# Reshaping a minibinder for a Rap1a immunity protein domain

The starting design is an 80-residue minibinder that lays two helices against its target, a Rap1a immunity protein domain-containing protein from Alphaproteobacteria.

Target sequence: MLKRKIAQNARKAAASLALCLASTPFAFPQAQAQTMTAGIIMEKMPQAERFPFVAGVVEGLAYARYARDDKQTKGMKCIYDWFYGKQDRIQDVYQAFNRFKDHMPGAIVAAMVAKECG

Starting binder: SSFTEEEKEELAREAKEYVSEFFGIYAEYHAKKAEIAANVSDADKDKEYEKAKKEKDRKLDQLFADNEDFLDRLLRYLAS

Predicted starting complex, target first:
């Protein structure tokens, strides 16, 4: 019984790495007309869903970097260290979302990653 | 290329184990940093933080090396 959150997170983390880049908007019970900008994420996405959403974007960027680097892990590790190596990095991301409200959240995270990890 | 249901189930099992180990490495790293912050003299803290970072890096490098085939199959599946 207590394991459903752990098992759910493990499956979602593994299966969602690239899927979050393509399919995360499907998790929202969503009117099709509204653009999912960073401001909409902070205003309308339930708080408990924001970290998994951002983590999915980060995992997708990490795997895209691994593929781009021909399976060299240095860039992928830099992205992981940027996001998971600082315990409250997620707050930096939320601050960026609140600052750049009319931009796409994936683009904001990608820009932060590019600044840190080239 | 297409993946059978059996292949998808195996990827899911492998992913569960990989993700558990992955987050375990970072959890252990953060616990070690907290231990250093609480217990190590200011003069020795930078050295102990660097040791903790090197150990985390070693464990990540080992995890990636041990799972290269899984990561390759995962990328192919997600791109399919």
């Amino acid at each position: 019984m207590l394991k459903r959150k752990i098992a759910q997170n493990a499956r979602k983390a593994a299966a969602s790495l690239a899927l979050c880049l393509a399919s995360t908007p499907f998790a929202f019970p969503q009117a099709q007309a509204q653009t999912m900008t960073a401001g909409i994420i902070m205003e309308k996405m339930p708080q408990a869903e924001r970290f998994p959403f951002v983590a999915g974007v980060v995992e997708g960027l990490a795997y895209a970097r691994y593929a781009r680097d021909d399976k060299q892990t240095k860039g992928m590790k830099c992205i992981y260290d940027w996001f998971y190596g600082k315990q409250d990095r997620i707050q930096d991301v939320y601050q960026a979302f609140n600052r750049f409200k009319d931009h796409m959240p994936g683009a904001i995270v990608a820009a932060m990653v590019a600044k840190e990890c080239g | 290329s297409s993946f059978t249901e059996e292949e998808k189930e195996e990827l899911a099992r492998e992913a569960k184990e990989y993700v558990s180990e992955f987050f375990g490495i970072y959890a252990e790293y953060h616990a070690k940093k907290a231990e250093i912050a609480a217990n190590v003299s200011d003069a020795d803290k930078d050295k102990e933080y660097e040791k903790a970072k090197k150990e985390k890096d070693r464990k990540l490098d080992q995890l990636f090396a041990d799972n290269e085939d899984f990561l390759d199959r995962l990328l192919r599946y997600l791109a399919s």

On the binder's first helix, Phe22, Phe23, Tyr26 and His30 gather around target Tyr80, Tyr84 and Gly85. On the second, Phe64 and several leucines cover the target between Tyr63 and Tyr80, flanked by salt bridges to target Lys71, Lys77 and Asp81.

All structures and binding effects here are computed, not measured. Each step makes one or two changes to the template, meaning the best binder so far.

## Step 1: A15R and V19L

On the first helix, Ala15 has no steady contact and Val19 rests against target Ala14. The variant's predicted interaction gains strength, making it the template. The pose shifts, Arg15 forms a salt bridge with target Glu59, and Leu19 has no lasting partner. The charge pair is a plausible cause, though neither change is tested alone.

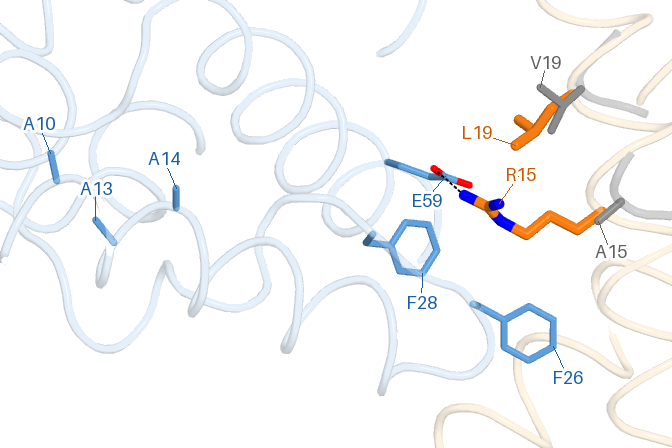
A15R and V19L (old side chains gray, new orange), with target residues including Ala14 and Glu59 in blue. These views use one predicted model apiece and draw its polar contacts as dashes; the discussion ignores those that don't recur across predictions.

## Step 2: L19R

Leu19, without a steady target contact, becomes arginine. Predicted binding improves, and the change is kept. Arg19 takes over the salt bridge to target Glu59 from binder Arg15, perhaps because it is better placed to reach the carboxylate.

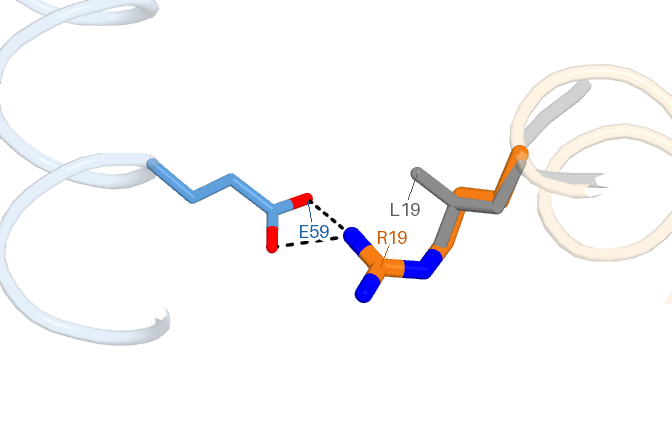
L19R beside target Glu59.

## Step 3: H30S

His30, on the first helix, hydrogen-bonds to the backbone of target Tyr84 and lies against Gly85, Lys86 and Gln87. Serine here is computed to destabilize binding, so the template stands. Ser30 only grazes target Gln87 and is probably too short to reach the backbone as histidine does.

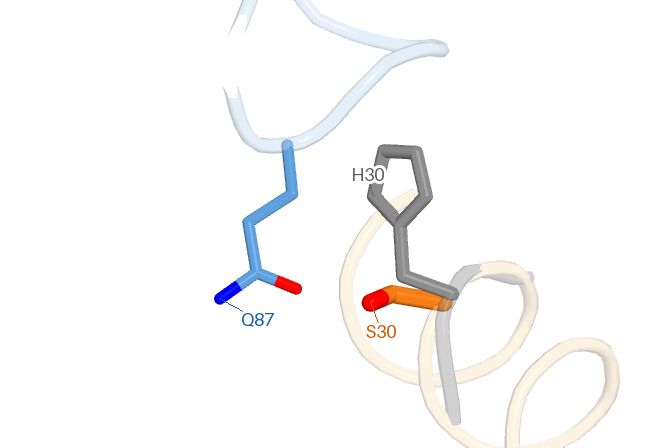
H30S near target Gln87, with the old binder overlaid on the new pose.

## Step 4: L75V

Leu75, on the second helix, touches target Tyr66 and Ala67. With valine, the binder is predicted to outperform the template and replaces it. Val75 keeps those partners and adds target Tyr63, which binder Leu71 now also meets, while binder Tyr18 gains a hydrogen bond to target Tyr80. The shorter side chain may let the helices settle closer.

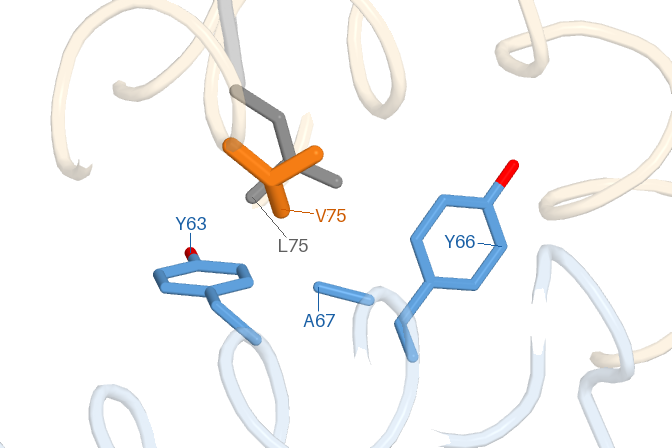
L75V among target Tyr63, Tyr66 and Ala67.

## Step 5: K56E and D72N

On the second helix, Lys56 forms a salt bridge with target Asp81, while Asp72 pairs with target Lys71 and hydrogen-bonds to target Tyr66. The modelled interaction loses a great deal of strength, and both changes are dropped.

Glu56 puts a negative charge beside target Asp81, the pose shifts, and binder Asp57 loses its bridge to target Lys77. Asn72 keeps the hydrogen bond but loses the charge pairing. Turning attraction into repulsion at position 56 is the likelier cause.

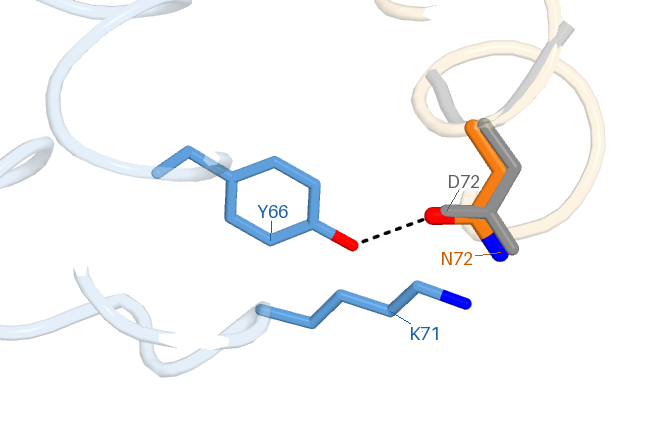
D72N with target Tyr66 and Lys71, the old binder overlaid on the new pose.

## Step 6: D72L

Asp72, with its polar links to target Tyr66 and Lys71, now becomes leucine. Predicted binding holds, and the template keeps aspartate. Leu72 leans on the same residues, while binder Glu68 picks up the salt bridge to target Lys71, possibly compensating. This tolerance points further toward K56E as the previous step's problem, without proving it.

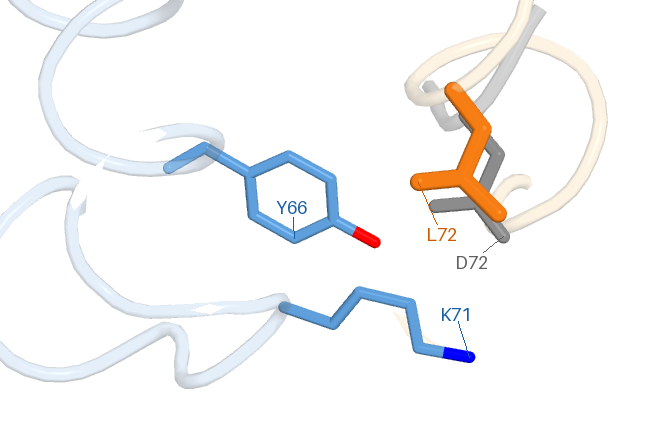
D72L beside target Tyr66 and Lys71.

## Step 7: F22L

Phe22, on the first helix, contacts target Glu59, Tyr80 and Tyr84. The computed verdict on leucine is stabilizing, and it joins the template. Leu22 touches only target Tyr80. A smaller side chain might fit more comfortably, but the contacts alone do not explain the gain.

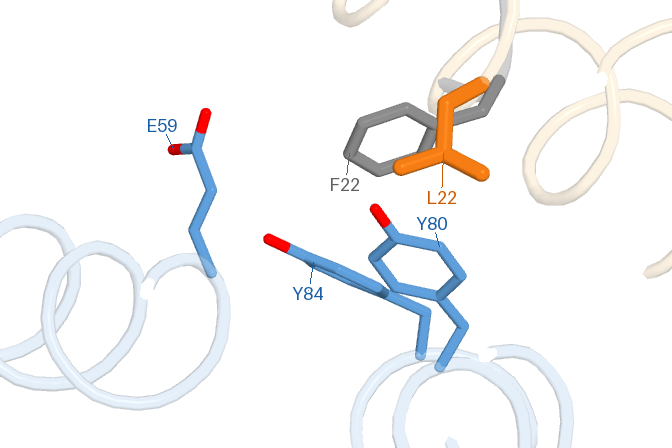
F22L with target Glu59, Tyr80 and Tyr84.

## Step 8: F64H

Phe64 reaches from the second helix to target Thr73, Met76, Lys77 and Tyr80. The histidine variant is predicted to underperform the template and is set aside. His64 retains only target Thr73 and Met76, and binder Tyr18 loses its hydrogen bond to target Tyr80. A smaller, more polar ring probably fills this largely hydrophobic patch less well.

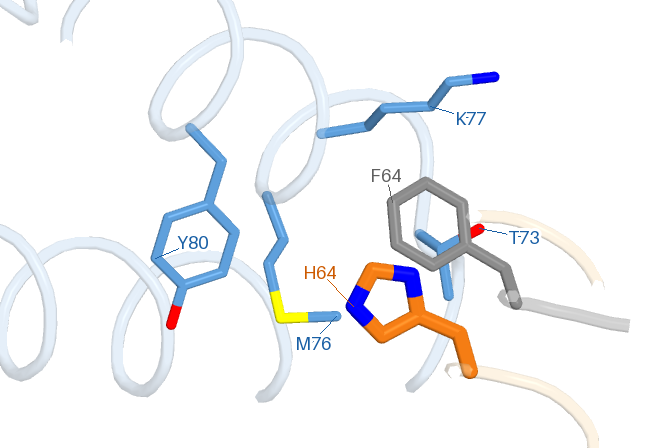
F64H amid target Thr73, Met76, Lys77 and Tyr80.

## Step 9: Y18F and H30F

On the first helix, Tyr18 hydrogen-bonds to target Tyr80, and His30 to the backbone of target Tyr84. With phenylalanine at both, the predicted interaction loses strength, so neither is kept. The rings stay against their neighbors but cannot make those hydrogen bonds, and binder Arg19 loses its packing against target Glu59. Either missing bond could contribute.

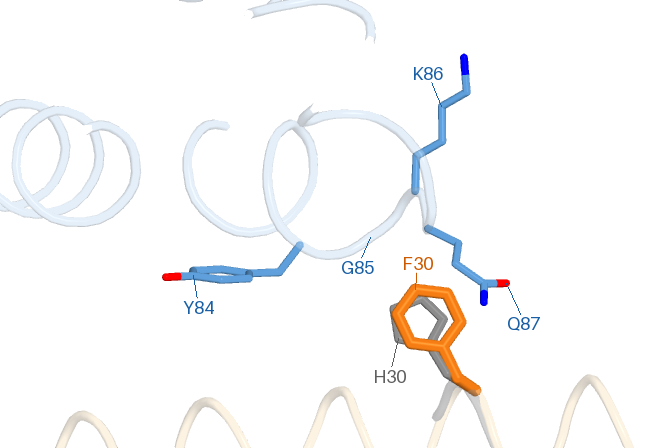
H30F alongside target Tyr84, Gly85, Lys86 and Gln87.

## Step 10: F23L and L74M

Phe23, on the first helix, sits against target Tyr84, and Leu74, on the second, against target Tyr63. Modelled binding improves, and both changes enter the template.

Each new side chain keeps the same partner. Binder Leu71 gains target Met76, while binder Arg19 and His30 ease away from target Glu59 and Lys86, respectively. Flexible side chains may fit the tyrosines better, but the credit cannot be divided.

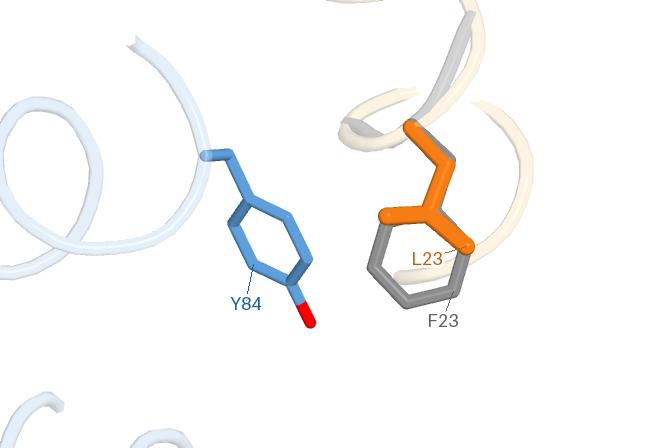
F23L at target Tyr84, with the old binder overlaid on the new pose.

## Step 11: V40A

Val40 lies in a binder loop with no steady target contact. Alanine is computed to be neutral for binding, and the template is unchanged. Ala40 also finds no partner, which probably explains the indifference.

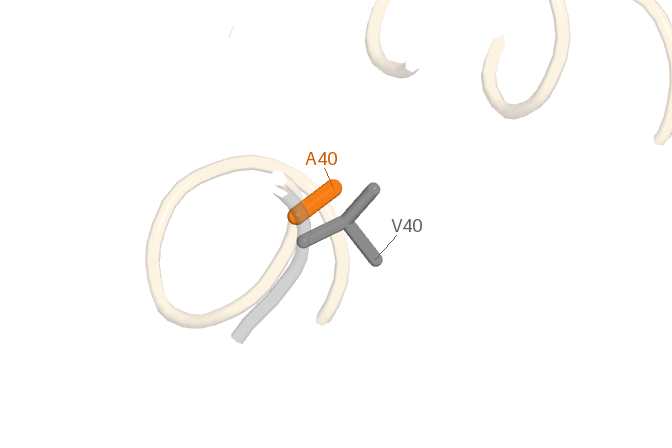
V40A, with no target residue near enough to draw.

## Step 12: R19N and L23Q

By now Arg19 only brushes target Glu59, while Leu23 rests on target Tyr84. The variant is predicted to perform like the template, which stays. Asn19 hydrogen-bonds to target Glu59 and Tyr63, and Gln23 to target Tyr84. The new bonds may only repay the cost of taking these polar groups out of water.

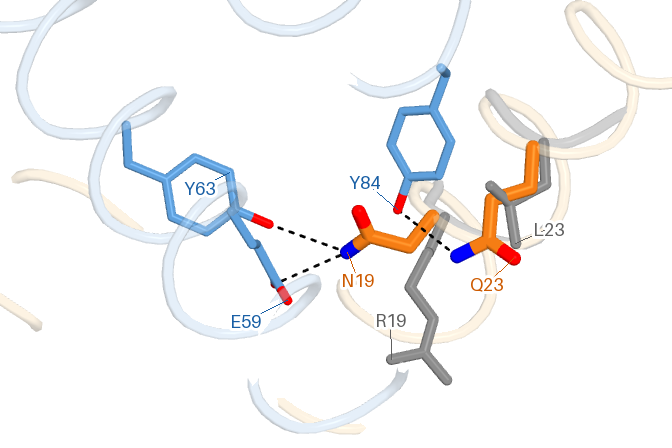
R19N and L23Q with target Glu59, Tyr63 and Tyr84.

## Step 13: L60F and L78Y

On the second helix, Leu60 touches target Lys77 and Leu78 touches target Tyr63. The computed interaction becomes far weaker, so both leucines remain.

The rings keep those partners and Phe60 adds target Tyr80, whose backbone gains a hydrogen bond from binder Tyr26. However, binder Phe64 loses target Lys77. Extra bulk may disturb the fit, though the contacts neither explain so large a loss nor single out one change.

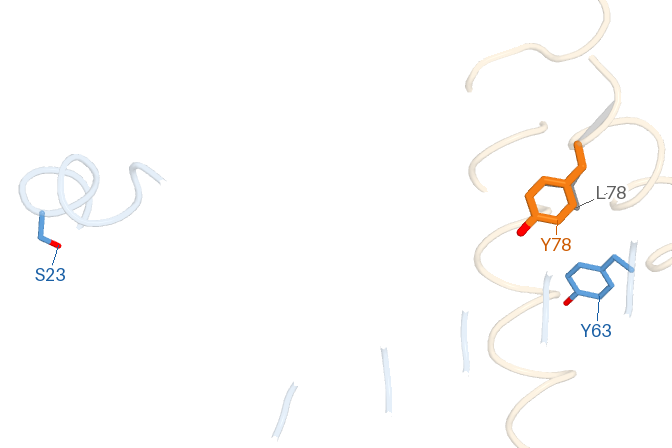
L78Y near target Ser23 and Tyr63.

## Step 14: A79N

Ala79 ends the second helix without a steady target contact. Predicted binding with asparagine holds, and the template keeps alanine. Asn79 does not engage the target either, so its amide apparently adds nothing.

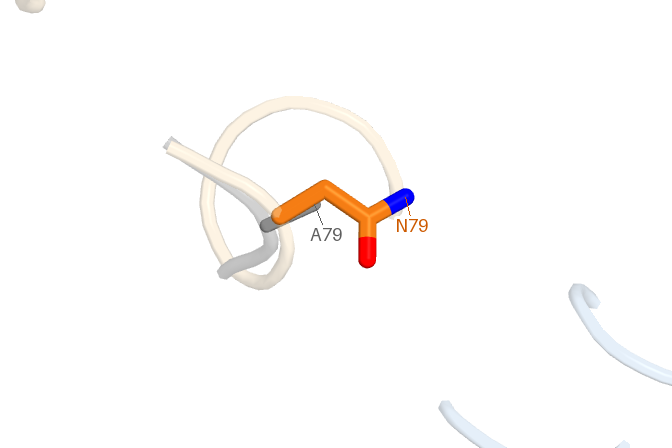
A79N, with the old binder overlaid on the new pose and no target residue close enough to show.

## Step 15: D61S

Asp61, on the second helix, forms a salt bridge with target Lys77. The modelled verdict on serine is neutral, and it is not carried forward. Ser61 loses the contact, but binder Asp57 now lies against that lysine and may cover for it.

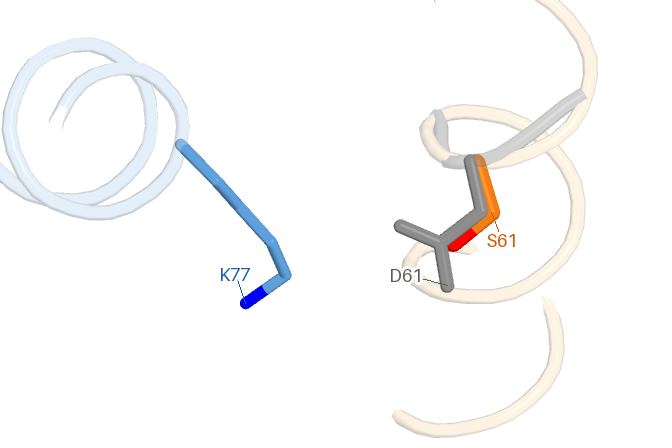
D61S near target Lys77.

## Step 16: S80L

Ser80, the binder's C-terminal residue, has no regular partner. With leucine, the binder is expected to match the template, which stays. Leu80 reaches target Tyr63 and Ala64, but a chain end may be too mobile for these contacts to matter.

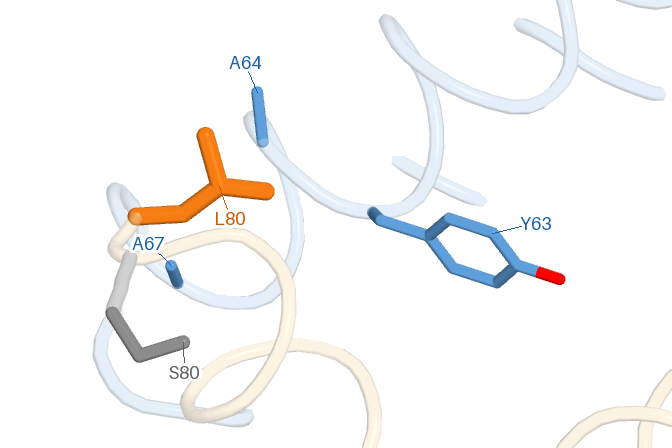
S80L with target Tyr63, Ala64 and Ala67, the old binder overlaid on the new pose.

## Step 17: K8M and E68F

Lys8, on the first helix, has no steady contact, and Glu68, on the second, skims target Tyr66. The predicted interaction keeps its strength, and neither change is adopted. Met8 remains unengaged. Phe68 settles against target Lys71, while binder Asp72 loses its packing there and its hydrogen bond to target Tyr66, suggesting an even trade.

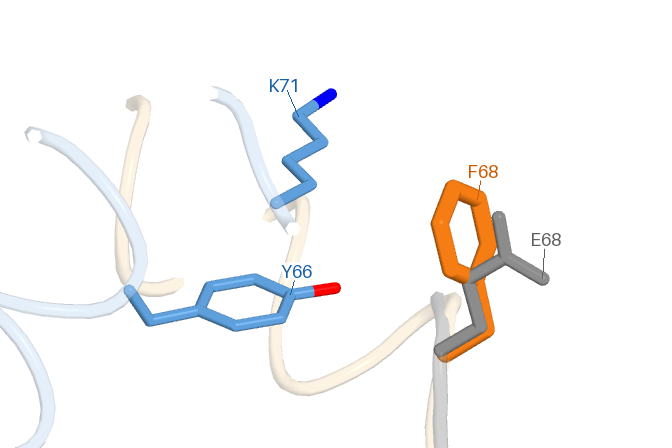
E68F beside target Tyr66 and Lys71, the old binder overlaid on the new pose.

## Step 18: Y18F

Tyr18, which both touches and hydrogen-bonds to target Tyr80, now changes alone. Computed binding holds, and the template stands. Phe18 keeps the ring contact, so the hydroxyl seems dispensable. That implicates H30F in step 9, although the template has since changed a little.

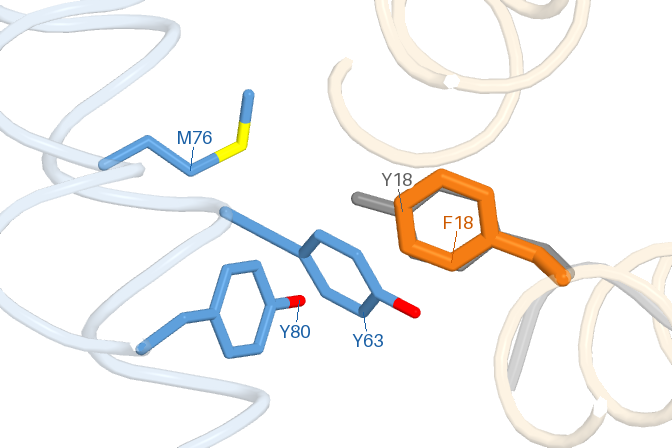
Y18F with target Tyr63, Met76 and Tyr80.

## The resulting design

The best design is the template from step 10, carrying A15R, V19R, F22L, F23L, L74M and L75V. It is predicted to bind far better than the start, with a confidently modelled interface.

Final binder: SSFTEEEKEELARERKEYRSELLGIYAEYHAKKAEIAANVSDADKDKEYEKAKKEKDRKLDQLFADNEDFLDRMVRYLAS

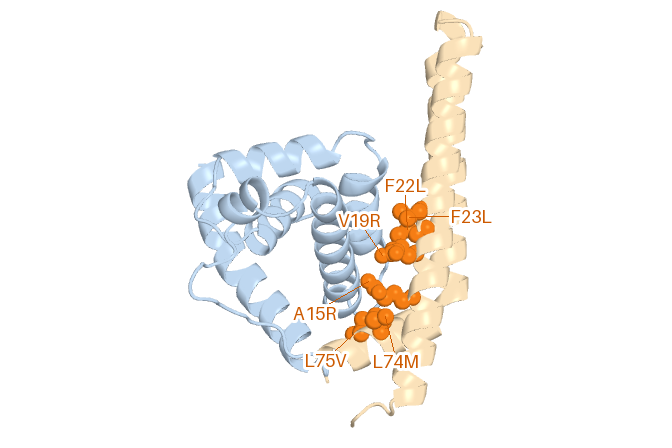
The final complex, with the target pale blue, the binder pale orange and side chains that differ from the start as orange spheres.

## What this target wants

The predictions favor phenylalanine at binder position 64, covering target Thr73, Met76, Lys77 and Tyr80, and histidine at 30, hydrogen-bonding to the backbone of target Tyr84. They also appear to favor a positive charge at 56, facing target Asp81. Binder Tyr26 hydrogen-bonds to that same aspartate, though it is never varied.

Around these anchors, they favor moderately sized aliphatic side chains: leucine at 22 against target Tyr80, and valine at 75 against target Tyr63 and Ala67. Leucine at 23 and methionine at 74 are favored as a pair. Target Glu59 is best met by arginine or another polar partner from positions 15 and 19. The charges at binder positions 61 and 72 and the hydroxyl at 18 each look optional.

The predictions argue against an acid facing target Asp81, losing the backbone hydrogen bond from position 30, a smaller polar ring at 64, and aromatic bulk at 60 and 78 together.